The target is the bacterial large ribosomal subunit protein uL10, part of the ribosomal stalk. The site is a mostly helical stretch toward its C-terminus, where hydrophobic side chains are interspersed with charged ones.

Target sequence: MKLKKDRKNKEIELLKSNLESKQSIFISKYQGLDVEKFSLLRKEIRDSGGQLKVFKNTLSKIAFRQTHLEPLSEYLNESNFIVFTDDPHACSKVLSEFAQKNPENIEIKAGYYQAVLDKKAIIALAALPFKDVLIGRFISVIRSPEIRMVFALKMPILRLIRTLRAVEEARKTAV

Starting binder: SKKLRKLRELQKLTKELYEQAKEPIKEDFGDSPEGKKLAERLRRDYEETQRGIEKFIEKIEKAQ

Computed backbone of the complex, before any changes:
Amino acid sequence: MKLKKDRKNKEIELLKSNLESKQSIFISKYQGLDVEKFSLLRKEIRDSGGQLKVFKNTLSKIAFRQTHLEPLSEYLNESNFIVFTDDPHACSKVLSEFAQKNPENIEIKAGYYQAVLDKKAIIALAALPFKDVLIGRFISVIRSPEIRMVFALKMPILRLIRTLRAVEEARKTAV
Amino acid sequence: SKKLRKLRELQKLTKELYEQAKEPIKEDFGDSPEGKKLAERLRRDYEETQRGIEKFIEKIEKAQ
Repeated sequence: MKLKKDRKNKEIELLKSNLESKQSIFISKYQGLDVEKFSLLRKEIRDSGGQLKVFKNTLSKIAFRQTHLEPLSEYLNESNFIVFTDDPHACSKVLSEFAQKNPENIEIKAGYYQAVLDKKAIIALAALPFKDVLIGRFISVIRSPEIRMVFALKMPILRLIRTLRAVEEARKTAV
Repeated sequence: SKKLRKLRELQKLTKELYEQAKEPIKEDFGDSPEGKKLAERLRRDYEETQRGIEKFIEKIEKAQ
């Protein structure tokens, strides 16, 4: 009795730790997905930098209600999996494409990335050009006070930016 | 530390930018001389940037 309660508490704390340590999560319904397809989805999510986990809804609701993700607890009914990631654009793209290929078996419900996201917002996130998102994140980091004070990185970064622009310009003329 | 976290984030983003930029060169230019020159320039600038970031990460870790 004590050990079962302790194990449930440990699972809730593990889930809360994952919810608070990861930049983003996505909640998706699944139904009738065979083992081979589910294994493929796990692999593709892992390759995109995410982690796919299944938790009991009762435990997930408790964990979500104890974090900033409480508004998402209403989506934790029926069979769900949760994707945890620090690369929401890559993971949302993989998840969205898999759901499109398997519309009878997978339905994206909701998620969190900077704010609560509904299904439409997650699909829009997945559709963003990966290049634009990546360049925006790169520029944000190099403009941060921590990086600007590392003067020795200024020239290598400038050369890399110029080369990335040259690749873009070469693509325009080649097409 | 904040600086170390930012340097590690920069290292990751730089790698992702490099890997993503390689595909357009391969797709649009194949094995042409122009494609090879651009690919080598990209690799060189990427490696120099990563080397610089790694040096500063090591500096910070040694000072701890």

Every structure and effect described here is computed, and none rests on a binding measurement. The binder has 64 residues and meets the target with two helices, so any residue numbered 130 or above belongs to the target. Each design is made from, and compared with, the best so far, called the parent.

What does Leu10Val/Thr14Met do to the starting binder? It is predicted to be strongly deleterious, and the complex cannot be modelled reliably. In the parent, Leu10 on the first helix rests against Phe138, Val141 and Ile147, while Thr14 only grazes Phe138 and Leu160. Valine may be too short for that hydrophobic patch, or methionine too long for the space beside it.

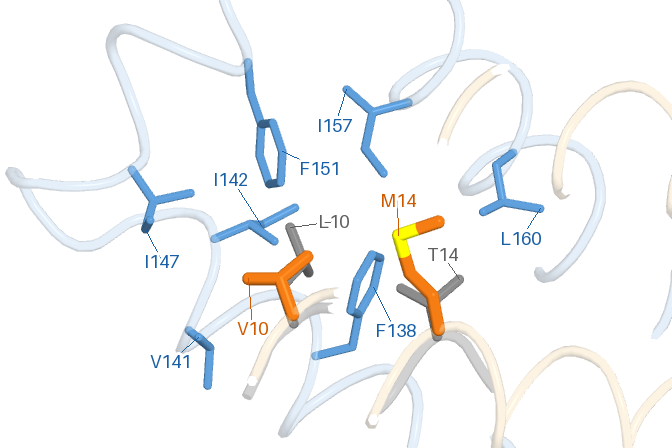
Leu10Val/Thr14Met near Phe138, Val141, Ile147 and Leu160, with old side chains gray, new ones orange and target residues blue. The close-ups each come from a single predicted structure, whose polar contacts are dashed; the text counts only contacts that most of the models share.

How does Lys3Met/Lys6Leu/Gln20Ile compare? This design is predicted to bind more tightly and becomes the parent. Lys3 hardly reaches Glu146, whereas methionine lies against it and Val150. Leu6 keeps the lysine's contacts with Glu146 and Ile147 but gives up Ser144. Further along the first helix, Ile20 adds Lys131 and Leu134 to the glutamine's contact with Phe130. Burying more nonpolar surface plausibly outweighs the loss of the Leu10–Ile147 and Phe56–Ala152 contacts, though no single change can be credited.

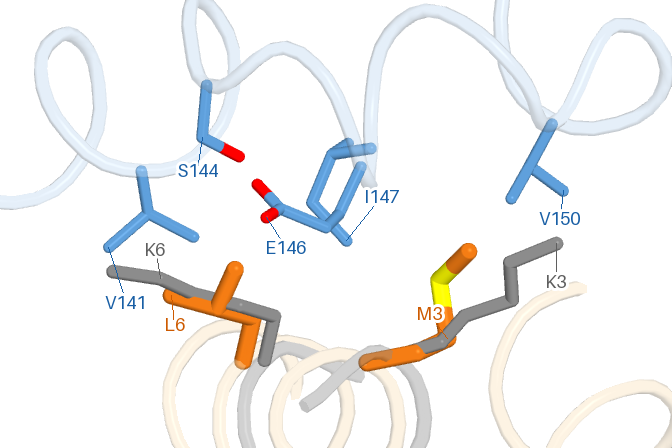
Lys6Leu and Lys3Met beside the target's Ser144, Glu146, Ile147 and Val150.

What follows from Lys2Arg/Phe56Gln? The pair is predicted to boost binding, and both changes are carried forward. Arg2 preserves the lysine's salt bridge to Glu146. On the second helix, Gln56 touches Leu153 as well as Val150, where the phenylalanine reaches only Val150. A flexible side chain may fit this edge better than a ring.

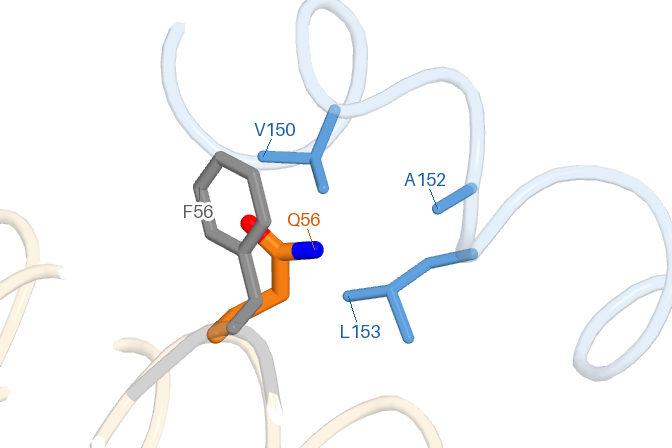
Phe56Gln with the target's Val150, Ala152 and Leu153.

How does Leu38Phe/Asp45Trp/Tyr46Val fare? It is expected to be a far weaker binder, with no dependable placement on the target. All three sites are on the second helix. In the parent, Leu38 meets Val167, Tyr46 skims Leu160, and Asp45 lies against Arg159 and Leu160 while hydrogen-bonding to Thr163. Tryptophan cannot accept that bond as a carboxylate does, and either new ring could crowd the interface.

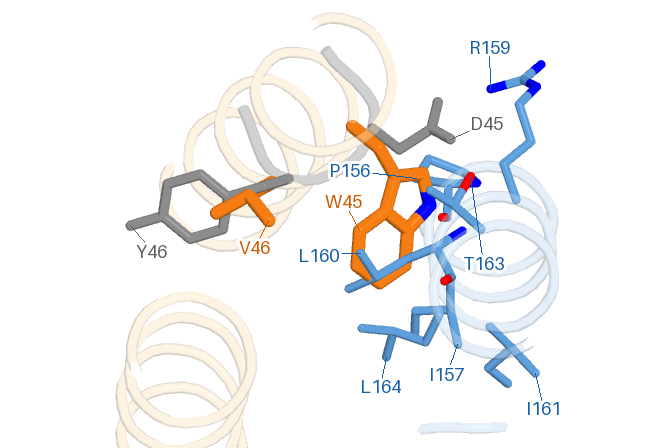
Asp45Trp and Tyr46Val laid onto the parent's pose, near Arg159, Leu160 and Thr163.

What is the effect of Glu16Gly/Leu42Tyr/Asp45Glu? Binding is predicted to diminish. Tyr42 extends the leucine's contact with Thr163 to Leu160 and Leu164, but Glu45 loses Leu160 while keeping its hydrogen bond, and Gly16 nearly lets go of Leu134. The Phe29–Ala174, Arg41–Thr163 and Glu48–Pro156 packing also disappears. The larger side chains may displace the second helix, and glycine may destabilize the first.

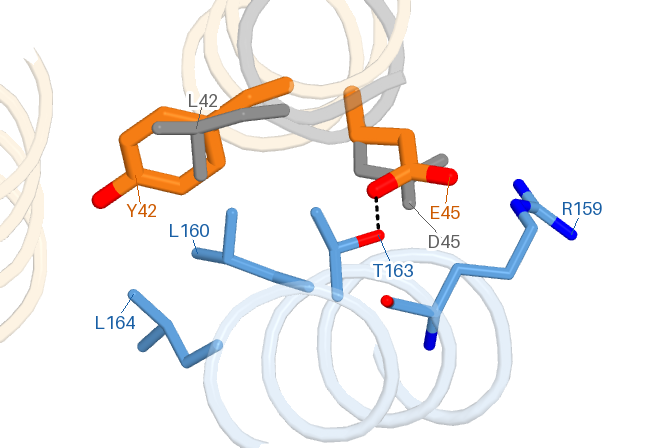
Asp45Glu and Leu42Tyr facing the target's Arg159, Leu160, Thr163 and Leu164.

Where does Phe29Met/Leu38Gln/Thr49Ile leave the binder? It is predicted to bind much more weakly, and its position becomes uncertain. The parent's Thr49 touches Leu160 and hydrogen-bonds to the backbone of Pro156, which isoleucine has no hydroxyl to do. Glutamine also puts a polar group where Leu38 meets Val167, and methionine replaces the ring lying on Ala170 and Ala174. Any of these could contribute.

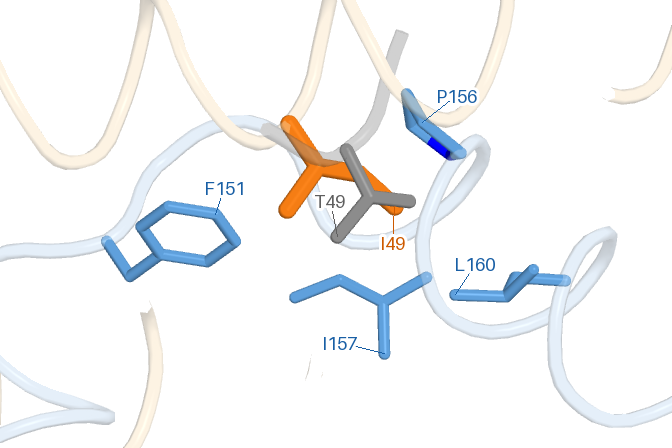
Thr49Ile among the target's Phe151, Pro156, Ile157 and Leu160.

What about Thr14Ser/Ile25Asp/Gly52Tyr? The prediction is strongly deleterious, with no trustworthy model of the complex. Aspartate brings a charge to the spot where Ile25 covers Val167. Gly52 passes close to Leu153, perhaps leaving no room for tyrosine, and serine removes a methyl group near Phe138 and Leu160.

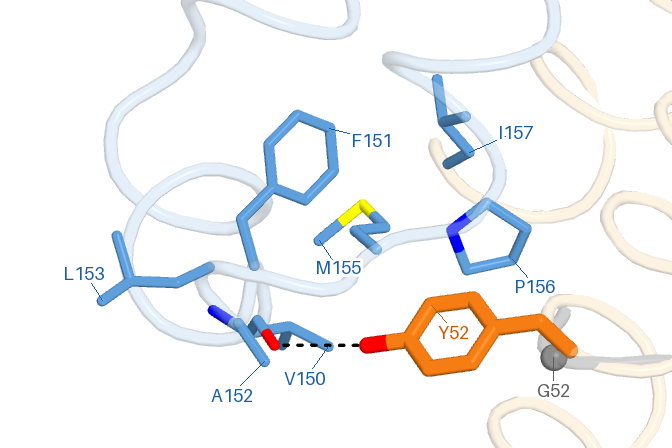
Gly52Tyr near the target's Val150, Phe151, Leu153 and Pro156.

How does the binder respond to Leu7Phe/Leu17Tyr/Asp45Glu? A large drop in binding is predicted, and no reliable arrangement emerges. In the parent, Leu7 contacts Ile147 and Leu17 nestles among Leu134, Ile135 and Phe138. Rigid rings may fit these surfaces poorly, although the longer acid at position 45, facing Thr163, could share the blame.

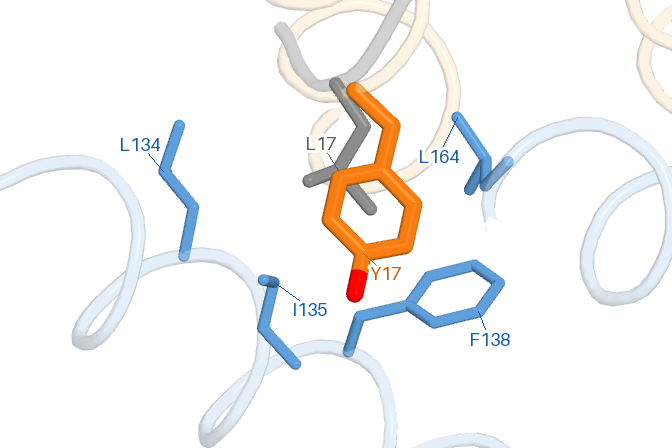
Leu17Tyr laid onto the parent's pose, beside Leu134, Ile135, Phe138 and Leu164.

What comes of Ala21Ile/Phe29Leu? The pair is predicted to be neutral, so the parent stays. Ile21 makes firm contact with Leu164, which alanine only brushes, and Asp28 settles against Arg171. Leu29 keeps Ala170 but does not reach Ala174. Gains and losses may cancel, or each may matter little.

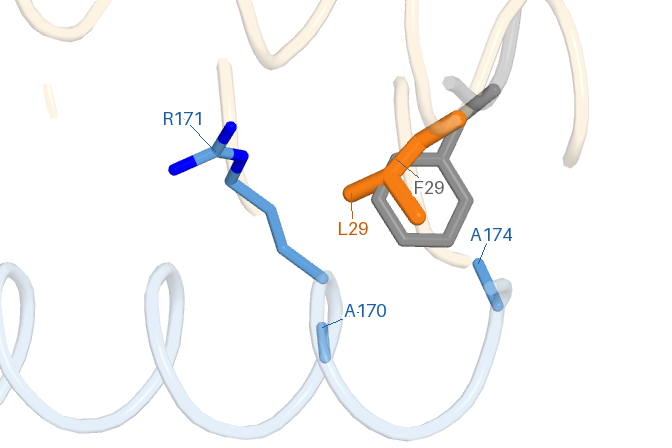
Phe29Leu opposite the target's Ala170, Arg171 and Ala174.

How does Arg41Tyr/Tyr46Leu/Ile53Tyr perform? This design is expected to be a much weaker binder and cannot be placed with confidence. The parent's Arg41 lies along Thr163 and hydrogen-bonds to it, Ile53 meets Leu153, and Tyr46 has slight contact with Leu160. Tyrosine probably reproduces neither the arginine's flexible reach nor the isoleucine's compact shape.

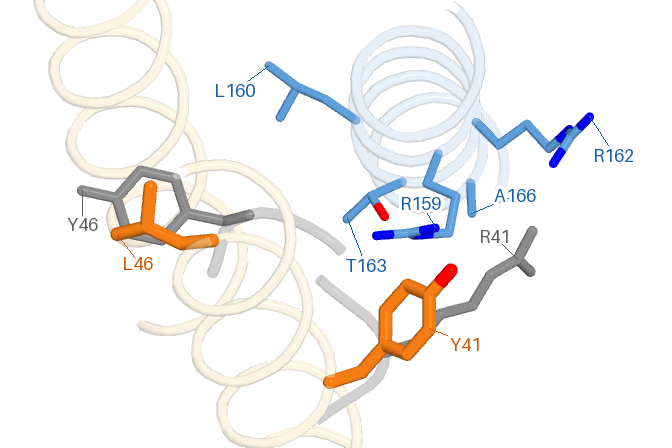
Arg41Tyr and Tyr46Leu near the target's Arg159, Leu160, Arg162 and Thr163.

What happens with Leu13Phe/Ile25Leu/Arg41Val? Binding is predicted to diminish sharply, and the modelled complex is unreliable. Valine cannot supply Arg41's hydrogen bond to Thr163. The other changes stay hydrophobic but alter the shapes that sit against Arg137 and Phe138 at position 13 and Val167 at position 25, so the cause remains open.

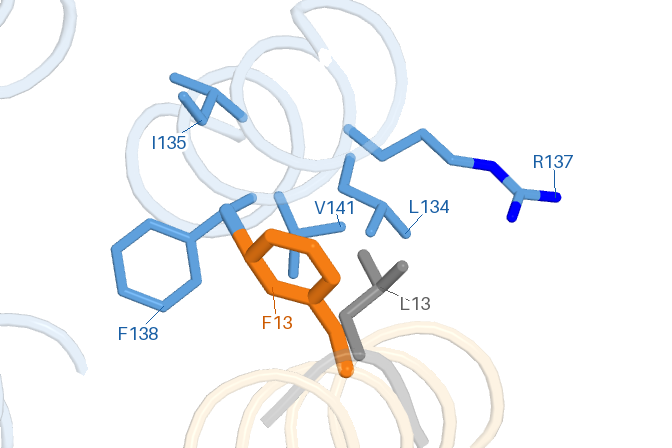
Leu13Phe beside the target's Leu134, Arg137, Phe138 and Val141.

What does Leu17Phe/Asp45Gln/Thr49Ile do? It is predicted to be highly deleterious, again without a credible bound structure. Position 17 once more presents a ring to Leu134, Ile135 and Phe138, and position 49 loses its hydroxyl for the Pro156 backbone. Glutamine also removes the negative charge next to Arg159. The repetition casts suspicion on these positions without isolating any.

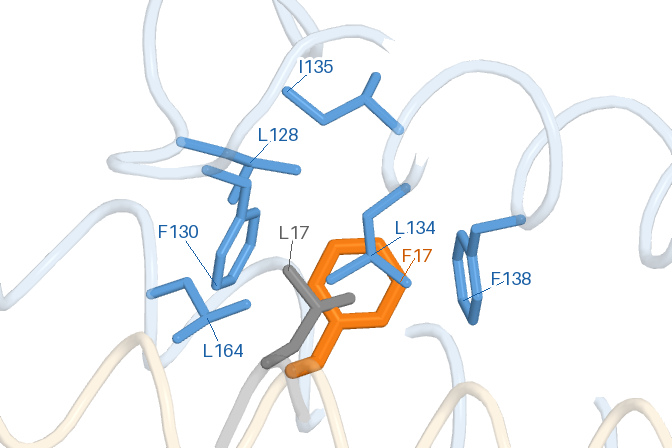
Leu17Phe among the target's Phe130, Leu134, Ile135, Phe138 and Leu164.

How does Leu38Tyr/Asp45Asn measure up? It is predicted to bind far more weakly. Yet Tyr38 adds Ala166 and Ala170 to the leucine's Val167, and Asp28 gains packing against Arg171. Asn45 retains the aspartate's contacts and adds a hydrogen bond to the Arg159 backbone. The contacts do not explain this result, though losing the charge beside Arg159 might matter.

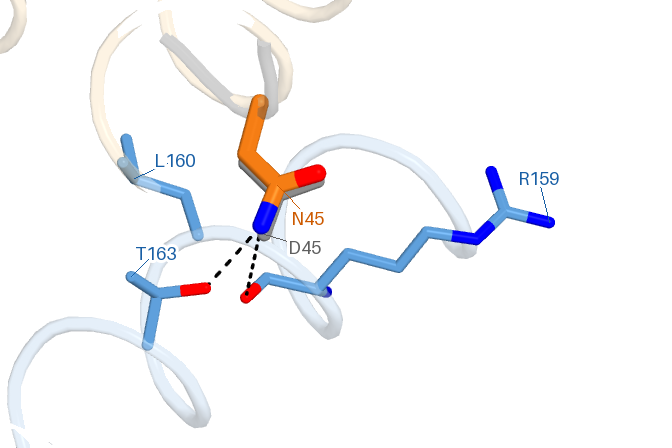
Asp45Asn with the target's Arg159, Leu160 and Thr163.

What is the outcome of Glu16Lys/Asp45Ala/Gln56Glu? The design is expected to be a weaker binder. Lys16 still touches Leu134, but Ala45 keeps only Leu160, losing Arg159 and the hydrogen bond to Thr163. Arg41's bond to Thr163 and Thr49's contact with Leu160 also go, and Glu56 holds Val150 without Leu153. A looser second helix is a plausible cause.

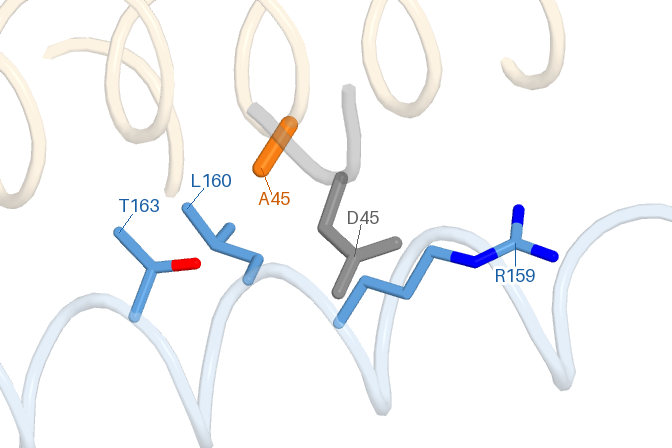
Asp45Ala facing the target's Arg159, Leu160 and Thr163.

How does Ile20Asp/Asp28Phe/Tyr46Ile turn out? It is predicted to diminish binding greatly. Asp20 keeps Lys131 but loses Leu134, and Phe28 trades the salt bridge with Arg171 for contact with Ala174. Ile46 closes on Leu160, and Leu10 and Thr14 gain Ile142 and Phe138 respectively, but the Phe29–Ala174, Glu48–Pro156 and Gln56–Leu153 contacts vanish. The new packing apparently cannot make up for the losses.

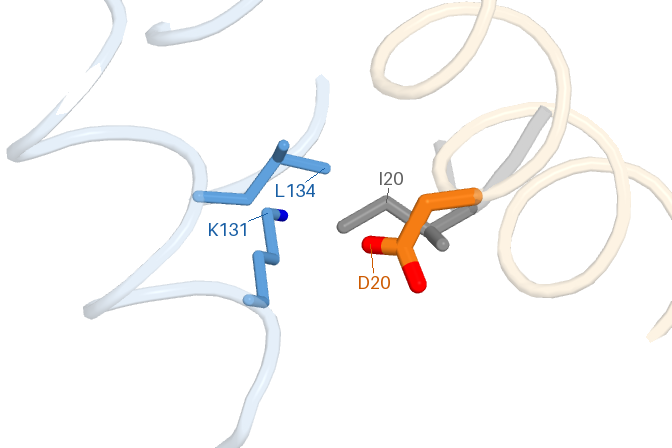
Ile20Asp beside the target's Lys131 and Leu134.

What results from Thr14Val/Pro24Gly/Phe29Leu? The combination is predicted to be beneficial and becomes the parent. Val14 engages Phe138 and Leu160, which threonine only grazes. Gly24 largely gives up the proline's contact with Arg171, while Asp28 now lies against that arginine. Leu29 again keeps only Ala170, Leu38 gains Ala166, and Leu17 loses Ile135. Valine matches threonine's shape with a methyl in place of the hydroxyl, which may suit this hydrophobic spot where the methionine and serine designs fare badly. Its contribution is not isolated, however.

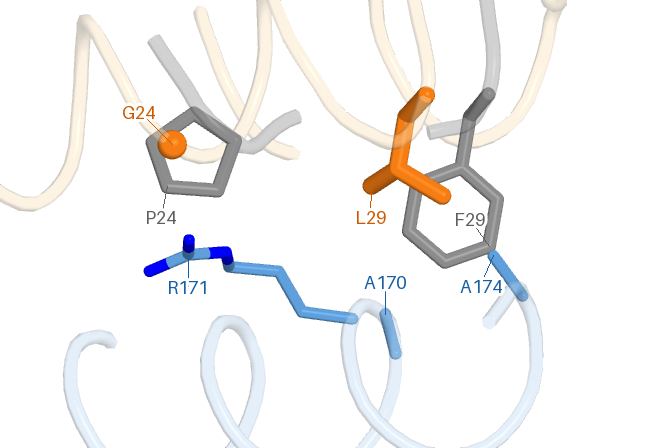
Phe29Leu and Pro24Gly near the target's Ala170, Arg171 and Ala174.

What is the effect of Ile25Arg/Asp45Thr/Glu48Asp? This design is predicted to bind much more weakly. Arg25 makes only glancing contact with Val167, which isoleucine covers, and brings a positive charge near Arg171. Thr45 stays against Arg159 and Leu160 but loses the bond to Thr163. The shorter Asp48 forfeits the salt bridge to Arg159 and scarcely reaches Pro156. Both hydrophobic and polar anchors appear to suffer.

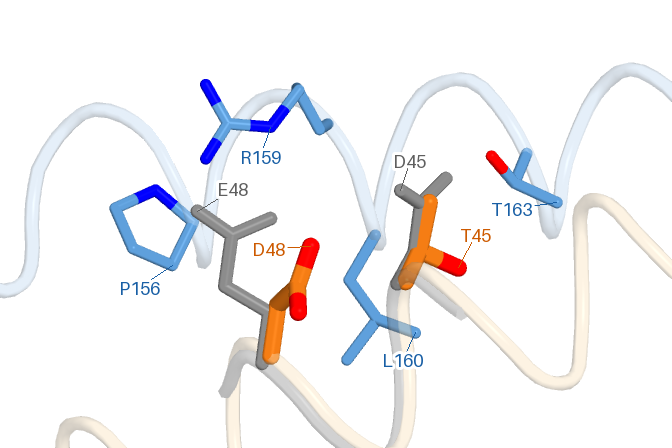
Asp45Thr and Glu48Asp with the target's Pro156, Arg159, Leu160 and Thr163.

The best design overall carries Lys2Arg/Lys3Met/Lys6Leu/Thr14Val/Gln20Ile/Pro24Gly/Phe29Leu/Phe56Gln. It is predicted to bind much more tightly than the starting binder, with a confidently modelled interface.

Final binder: SRMLRLLRELQKLVKELYEIAKEGIKEDLGDSPEGKKLAERLRRDYEETQRGIEKQIEKIEKAQ

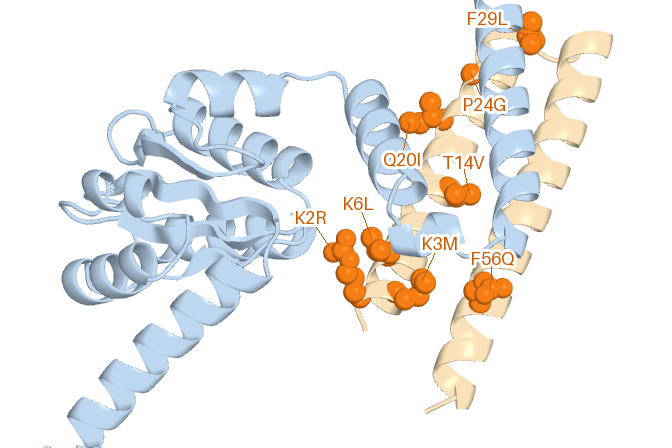
The whole final complex, with the target pale blue, the binder pale orange and side chains that differ from the start as orange spheres.

The predictions favor a first helix lined with nonaromatic hydrophobic side chains. Met3, Leu6 and Leu7 cover the region from Glu146 to Val150; Leu10, Leu13, Val14 and Leu17 surround Phe138; Ile20 meets Phe130; and Ile25 and Leu29 face Val167 and Ala170. Salt bridges flank this strip, from Arg2 to Glu146, Glu9 to Arg137 and Asp28 to Arg171.

On the second helix, the predictions favor keeping the polar set intact: Arg41 and Asp45 bonding to Thr163, Glu48 reaching Arg159, and Thr49 bonding to the Pro156 backbone. Around them, Leu38, Leu42 and Ile53 supply aliphatic packing, and Gln56 lies against Val150 and Leu153.

Every design that replaces Asp45, introduces an aromatic ring, or puts a charge at position 20 or 25 is predicted to bind more weakly. Because the changes always come in groups, these are patterns to avoid, with no single substitution shown to be responsible.